The target is eukaryotic translation initiation factor eIF1 from Arthropoda: MSIQNLNTFDPFADAIKGADYDVQDGLVHIRIQQRNGRKTLTTVQGLSAEYDLKKIVRACKKEFACNGTVIEHPEYGEVLQLQGDQRENICQWLTKSGLAKPEQLKVHGF

The starting design is a 64-residue minibinder: PPPPAAAGGPYGSPALNAMVAELFTEILATHRREAVRYAGDPERRGEALRHIRTLEEWLPRRQQ

The two are predicted to dock like this:
């Protein structure tokens, strides 16, 4: 073990590598997608990559009784997609669990 | 909303409950680190402690 490598990454801050910037490093964007006026989809973008979005979507599907999946966006990376208008449900769930702070949530379309 | 029927619930599969418990454990760990990190910031520490309490309540209902 090299002493230089240990001192290069401030051990107390660097050991919590995602946590130094918090899970809420960026804003969490919650959008409604409604094309052709048929299906409403709720997308959640900006959740921390520290968490497995597949686990999050499974929890959300159970709690909201809706369909859901994780999609990969060329620009935004992994995005949580939920069937229906789940903006209120996901905002409440994220804030209760602490996955996002209320001030970090940007709800588009209302 | 009705109370949970029982630990694990009638529609919860063991595998599904395990994945959700893993997620909650990961979130809980993050909040515990935040509570230590923000020891000098009562507002932020209080938020972390509140979320810890919430996740601990969620976890015991699954427990396994």
């Amino acid at each position: 073990m090299s002493i230089q490598n240990l001192n290069t990454f401030d051990p107390f801050a660097d050991a919590i590598k995602g946590a130094d910037y918090d899970v809420q490093d960026g804003l969490v964007h919650i959008r409604i997608q409604q094309r052709n006026g048929r299906k409403t989809l709720t997308t959640v973008q900006g959740l921390s990559a520290e968490y497995d979005l597949k686990k999050i979507v499974r929890a959300c599907k159970k709690e909201f009784a809706c369909n859901g999946t994780v999609i990969e966006h060329p620009e935004y990376g992994e995005v949580l997609q939920l069937q229906g208008d789940q903006r209120e449900n996901i905002c409440q769930w994220l804030t209760k669990s602490g996955l996002a702070k209320p001030e970090q949530l940007k709800v588009h379309g209302f | 909303p009705p109370p949970p029927a029982a630990a694990g619930g009638p529609y919860g599969s063991p595998a599904l409950n395990a994945m959700v418990a893993e997620l909650f454990t990961e979130i809980l760990a993050t909040h515990r680190r935040e509570a230590v990190r923000y020891a000098g910031d009562p507002e932020r520490r209080g938020e972390a402690l509140r979320h810890i309490r919430t996740l601990e309540e969620w976890l015991p209902r699954r427990q396994q």

The site spans two target helices and their adjoining loops. One helix presents K55, R58, A59, K62 and E63, and the other W93, K96 and S97, with Y51, G98 and L99 in the loops. The binder's first helix runs across this surface, while its second lies against W93 and K96 to G98. All structures and effects on binding described here are computed predictions, not measurements.

## Trial 1: position 24

In the variant with F to Y at position 24, predicted recognition of the target is better. F24, on the binder's first helix, rests against target W93. Tyrosine keeps that contact and adds hydrogen bonds to target E63 and W93, so its hydroxyl probably accounts for the gain. The substitution is carried forward.

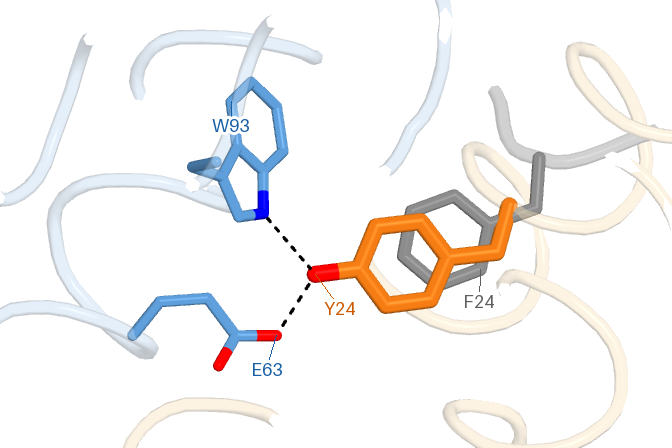
F to Y at position 24 beside target E63 and W93, with the old side chain gray, the new one orange and target residues blue. Dashes in these pictures mark polar contacts in a single prediction; the description keeps to bonds found in a majority of the models.

## Trial 2: position 22

Computed affinity following E to Q at position 22 turns out essentially unchanged. Both side chains only graze target K55 from the first helix, which suggests that this negative charge contributes little. E22 stays.

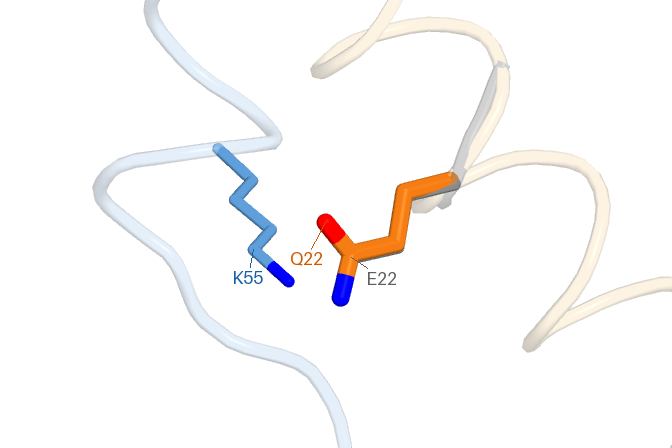
E to Q at position 22 near target K55, with the old binder laid onto the new pose.

## Trial 3: position 31

The binder with H to Y at position 31 is expected to bind far less avidly than the best design so far. H31, on the first helix, hydrogen bonds to the backbone of target S97 and lies against G98. The variant cannot be placed reliably, but the longer tyrosine plausibly fails to fit so close to the target backbone. H31 is retained.

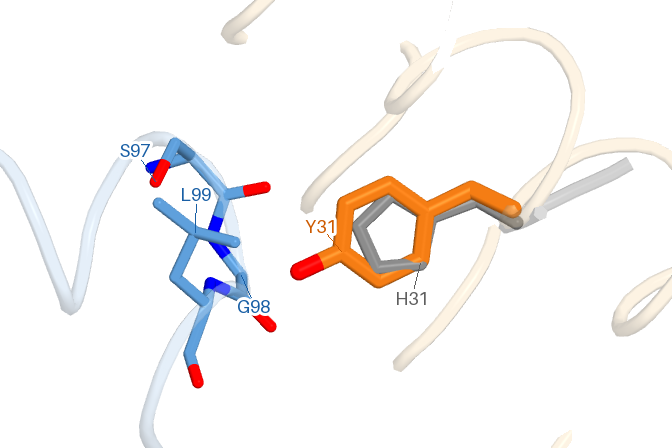
H to Y at position 31, overlaid on the earlier pose, with target S97, G98 and L99.

## Trial 4: position 27

With I to F at position 27, modelled recognition is far poorer. I27 makes a hydrophobic contact from the first helix to target L99, whereas the variant has no dependable binding geometry. Phenylalanine is also hydrophobic, so its broad, rigid ring is the likelier difficulty. The substitution is dropped.

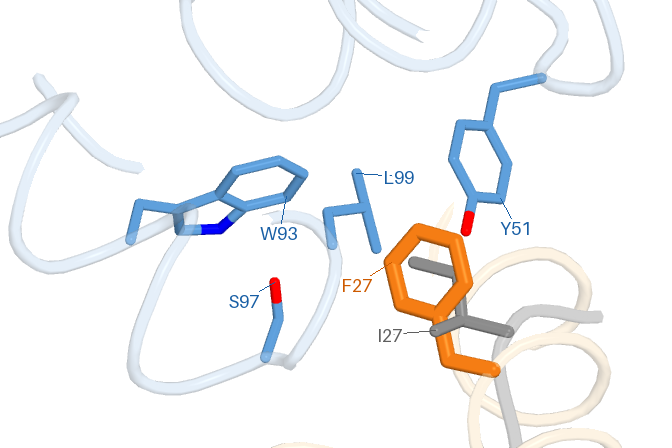
I to F at position 27 among target Y51, W93, S97 and L99.

## Trial 5: positions 3 and 19

Predicted affinity following P to K at position 3 and M to Y at position 19 turns out much lower. The binder's loop residue P3 brushes target E63, and M19 on the first helix leans on target R58. The variant's placement is uncertain, and a loosened loop cannot be told apart from a poorly fitting ring as the cause. Neither substitution is kept.

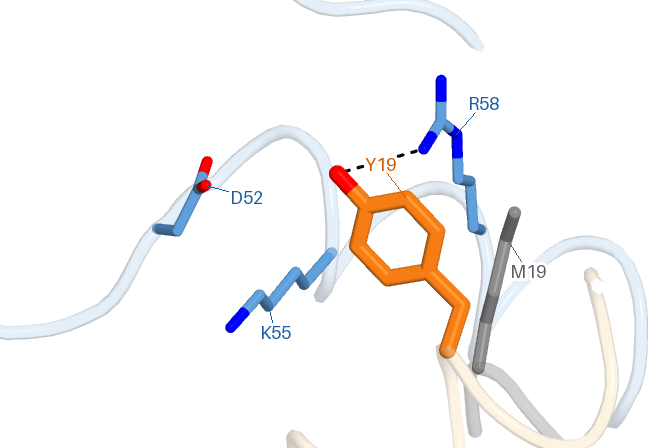
M to Y at position 19 with target D52, K55 and R58.

## Trial 6: position 31

The binder with H to F at position 31 is predicted to bind far less avidly than the best design so far. No reliable pose emerges, and phenylalanine has no polar side-chain atom to reproduce the hydrogen bond to the backbone of target S97. Taken with tyrosine, this suggests that the spot beside target G98 needs histidine's compact, polar ring. H31 stays.

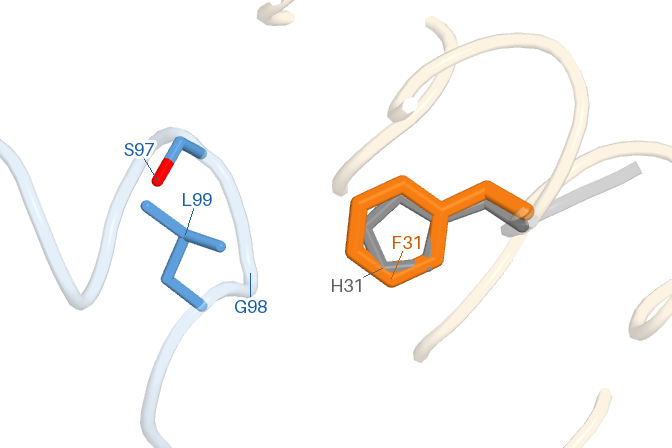
H to F at position 31, overlaid on the earlier pose, with target S97, G98 and L99.

## Trial 7: positions 6 and 26

In the variant with A to W at position 6 and E to Y at position 26, computed recognition is far poorer. The binder's loop residue A6 has no lasting target contact, while E26 on the first helix forms a salt bridge with target K55. Losing that charge pair is a plausible cause, but the new pose is unresolved and the bulky tryptophan may contribute. Both substitutions are discarded.

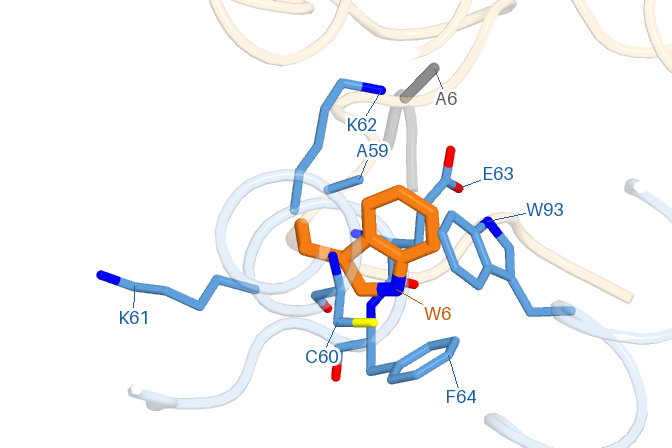
A to W at position 6, overlaid on the earlier pose, with target A59 to F64 and W93.

## Trial 8: position 16

Modelled affinity following L to E at position 16 turns out higher. On the first helix, L16 touches target K62, whereas E16 lies along target R58 and forms a salt bridge with it. Binder V20 and Y24 also gain contact with target R58 and A59, respectively, while binder E47 loses both a salt bridge to target K101 and a like-charge approach to E103. The benefit may come from a flexible polar side chain or closer seating of the helix, rather than from the charge itself. E16 is carried forward.

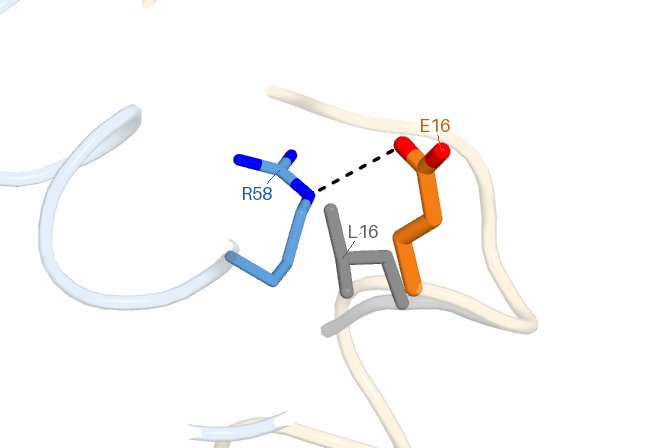
L to E at position 16 beside target R58, with the old binder laid onto the new pose.

## Trial 9: position 19

The binder with M to G at position 19 is expected to bind about as avidly as the best design so far. M19 now rests on target K55, which glycine scarcely reaches, and the salt bridge from binder E16 to target R58 also disappears in the variant. Neither interaction therefore seems essential. M19 is retained.

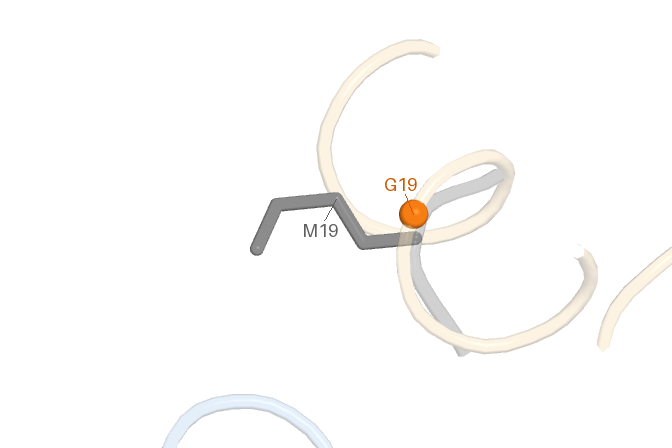
M to G at position 19, with no target residue close enough to be drawn.

## Trial 10: position 30

With T to H at position 30, predicted recognition is intact. T30 hydrogen bonds from the first helix to target Y51, while histidine makes only a glancing contact, and binder R44 comes near the like-charged target K101. The interface appears to tolerate both changes. With no gain, T30 stays.

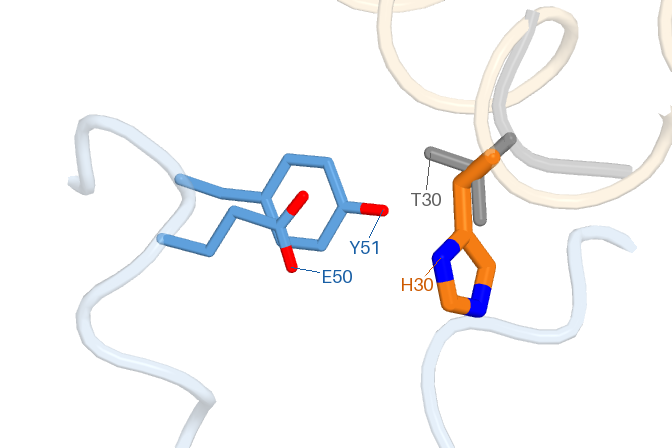
T to H at position 30 beside target E50 and Y51.

## Trial 11: positions 13 and 26

Computed affinity following S to V at position 13 and E to Y at position 26 turns out far lower. The binder's loop residue S13 has no stable target contact, and the variant yields no trustworthy pose. Tyrosine at 26 has now fared badly with two different partners, which points to the lost salt bridge with target K55 or to the ring's bulk, although it is not tested alone. Neither substitution is kept.

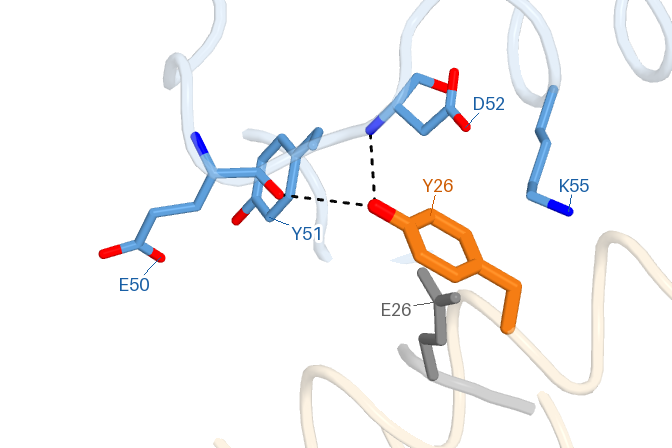
E to Y at position 26 with target E50, Y51, D52 and K55.

## Trial 12: position 55

The binder with L to E at position 55 is predicted to bind far less avidly than the best design so far. L55, on the second helix, sits against target S97. The variant cannot be positioned with confidence, but a carboxylate in this probably sheltered spot would be costly to strip of water and might disturb the binder's own packing. L55 is retained.

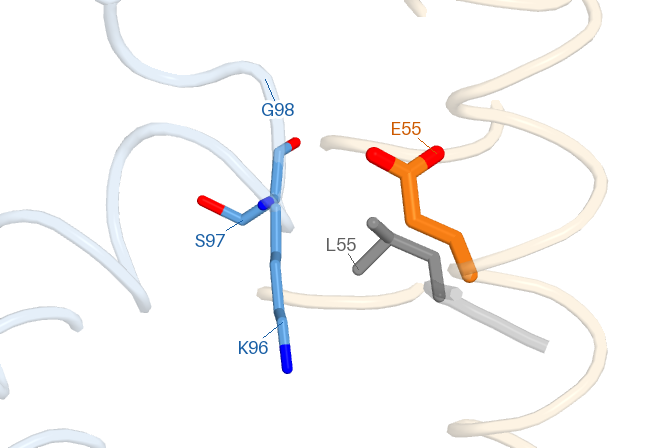
L to E at position 55 with target K96, S97 and G98.

## Trial 13: position 58

In the variant with W to T at position 58, modelled recognition is poorer. From the second helix, W58 spreads over target W93, K96 and S97, whereas threonine holds no steady contact. The small side chain apparently cannot replace the reach and surface of the indole ring. W58 stays.

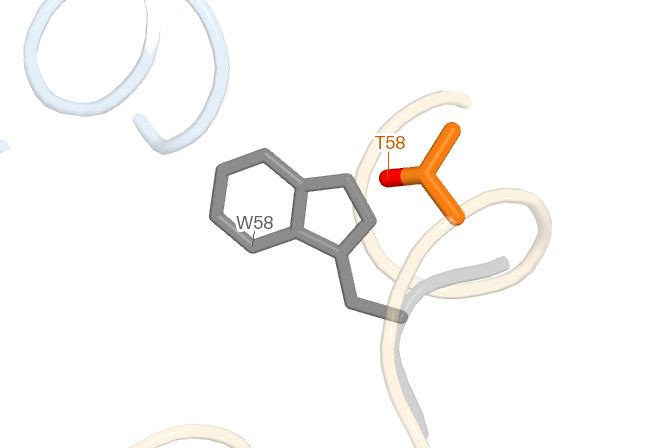
W to T at position 58, with no target residue close enough to be drawn.

## Trial 14: position 16

Predicted affinity following E to R at position 16 turns out about the same. Arginine still lies along target R58, but sets a like charge where the salt bridge was. Tolerance of this reversal suggests that contact from a flexible polar side chain matters more than the sign of its charge. E16 is retained.

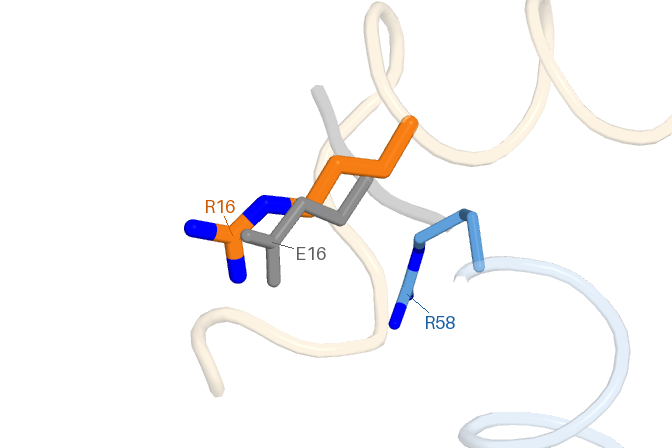
E to R at position 16 beside target R58.

## Trial 15: position 16

The binder with E to W at position 16 is expected to bind less avidly than the best design so far. Tryptophan gives up the salt bridge, but touches target R58, K61 and K62 and hydrogen bonds to the R58 backbone. These contacts do not explain the loss. Since leucine also ranks below glutamate, this charged patch may prefer a hydrophilic neighbor. E16 stays.

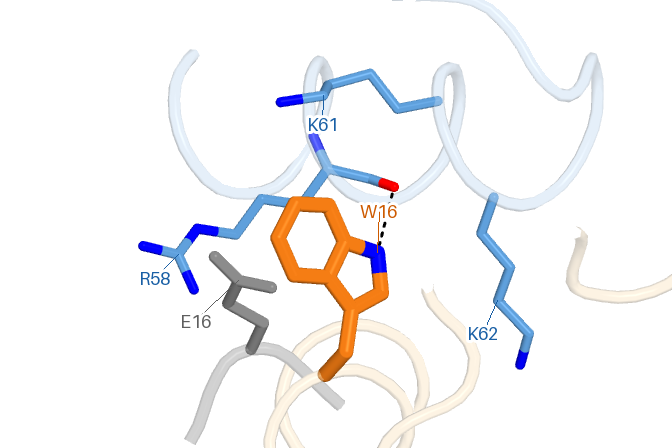
E to W at position 16 with target R58, K61 and K62.

## Trial 16: positions 10 and 50

With P to A at position 10 and R to E at position 50, computed recognition is intact. The binder's loop residue P10 only skims target K62, and alanine loses that touch. Binder position 50, on the second helix, has no persistent target contact with either charge, so both positions seem peripheral. Neither substitution is adopted.

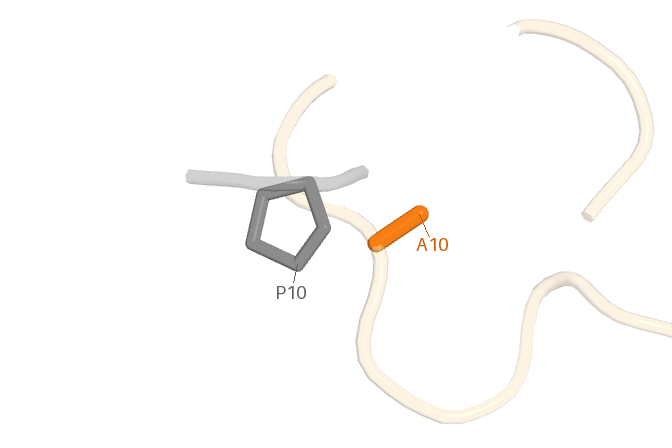
P to A at position 10, with no target residue close enough to be drawn.

## Trial 17: positions 27 and 62

Modelled affinity following I to M at position 27 and R to Y at position 62 turns out higher. M27 keeps isoleucine's contacts with target Y51 and L99 and also reaches W93, perhaps because it can bend where phenylalanine cannot. On the second helix, R62 has no steady partner, whereas Y62 lies against target K62 and hydrogen bonds to target E63. Either substitution or both could supply the gain, and both are carried forward.

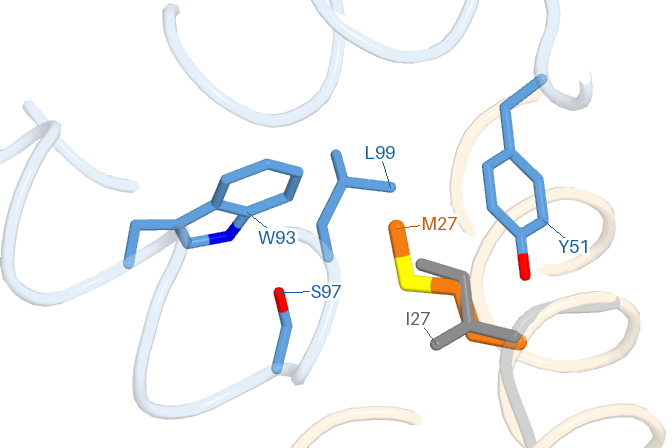
I to M at position 27 among target Y51, W93, S97 and L99.

## Trial 18: position 20

The binder with V to W at position 20 is predicted to bind far less avidly than the best design so far. V20 nestles against target R58 and A59, where the binder's first helix meets the target helix. The variant's pose is unreliable, but tryptophan is probably too large for this space. V20 is retained.

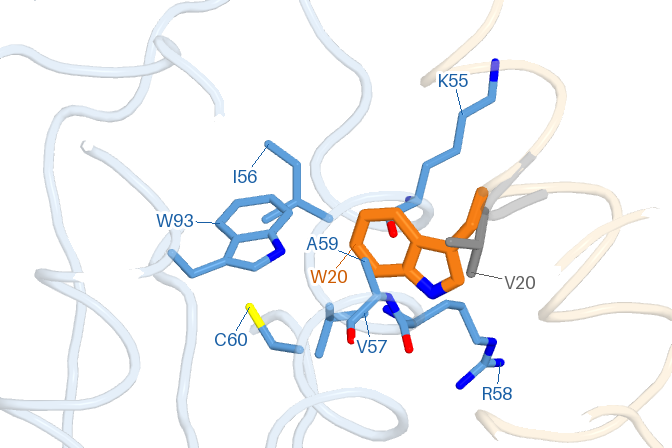
V to W at position 20, overlaid on the earlier pose, with target K55 to C60 and W93.

## The resulting design

The best design overall combines L to E at position 16, F to Y at position 24, I to M at position 27 and R to Y at position 62. It is predicted to bind far better than the start, through a confidently modelled interface.

Its sequence is: PPPPAAAGGPYGSPAENAMVAELYTEMLATHRREAVRYAGDPERRGEALRHIRTLEEWLPRYQQ

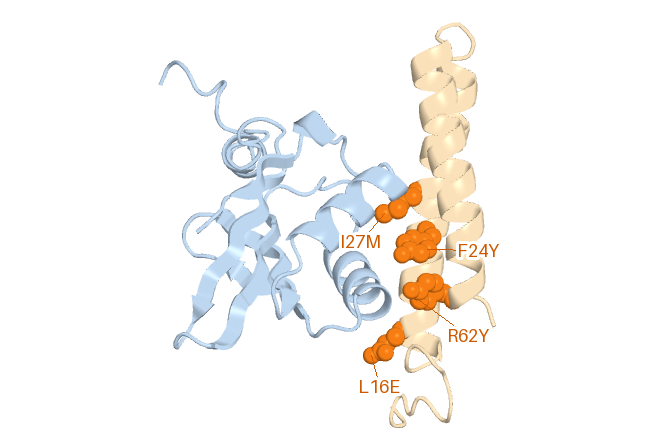
The whole final complex, with the target pale blue, the binder pale orange and side chains that differ from the start as orange spheres.

The predictions favor a closely fitted hydrophobic center. On the binder's first helix, this means a small side chain at 20 against target A59 and an aliphatic one at 27 between target Y51 and L99, with the untested L23 between them. On the second helix, it means leucine at 55 and a large aromatic at 58 over target W93, K96 and S97.

Around that center, they favor tyrosine at 24 to hydrogen bond with target E63 and W93, histidine at 31 for the target S97 backbone, a flexible residue of either charge at 16 beside target R58, and probably an acid at 26 for target K55. Tyrosine at 62 also reaches target E63, although its support comes only in combination with M27.

Binder positions 10, 22, 30 and 50 tolerate the substitutions tried, and 19 tolerates glycine. The predictions argue against bulky rings at 16, 20 and 27, phenylalanine or tyrosine at 31, an acid at 55, a small side chain at 58 and, less certainly, tyrosine at 26.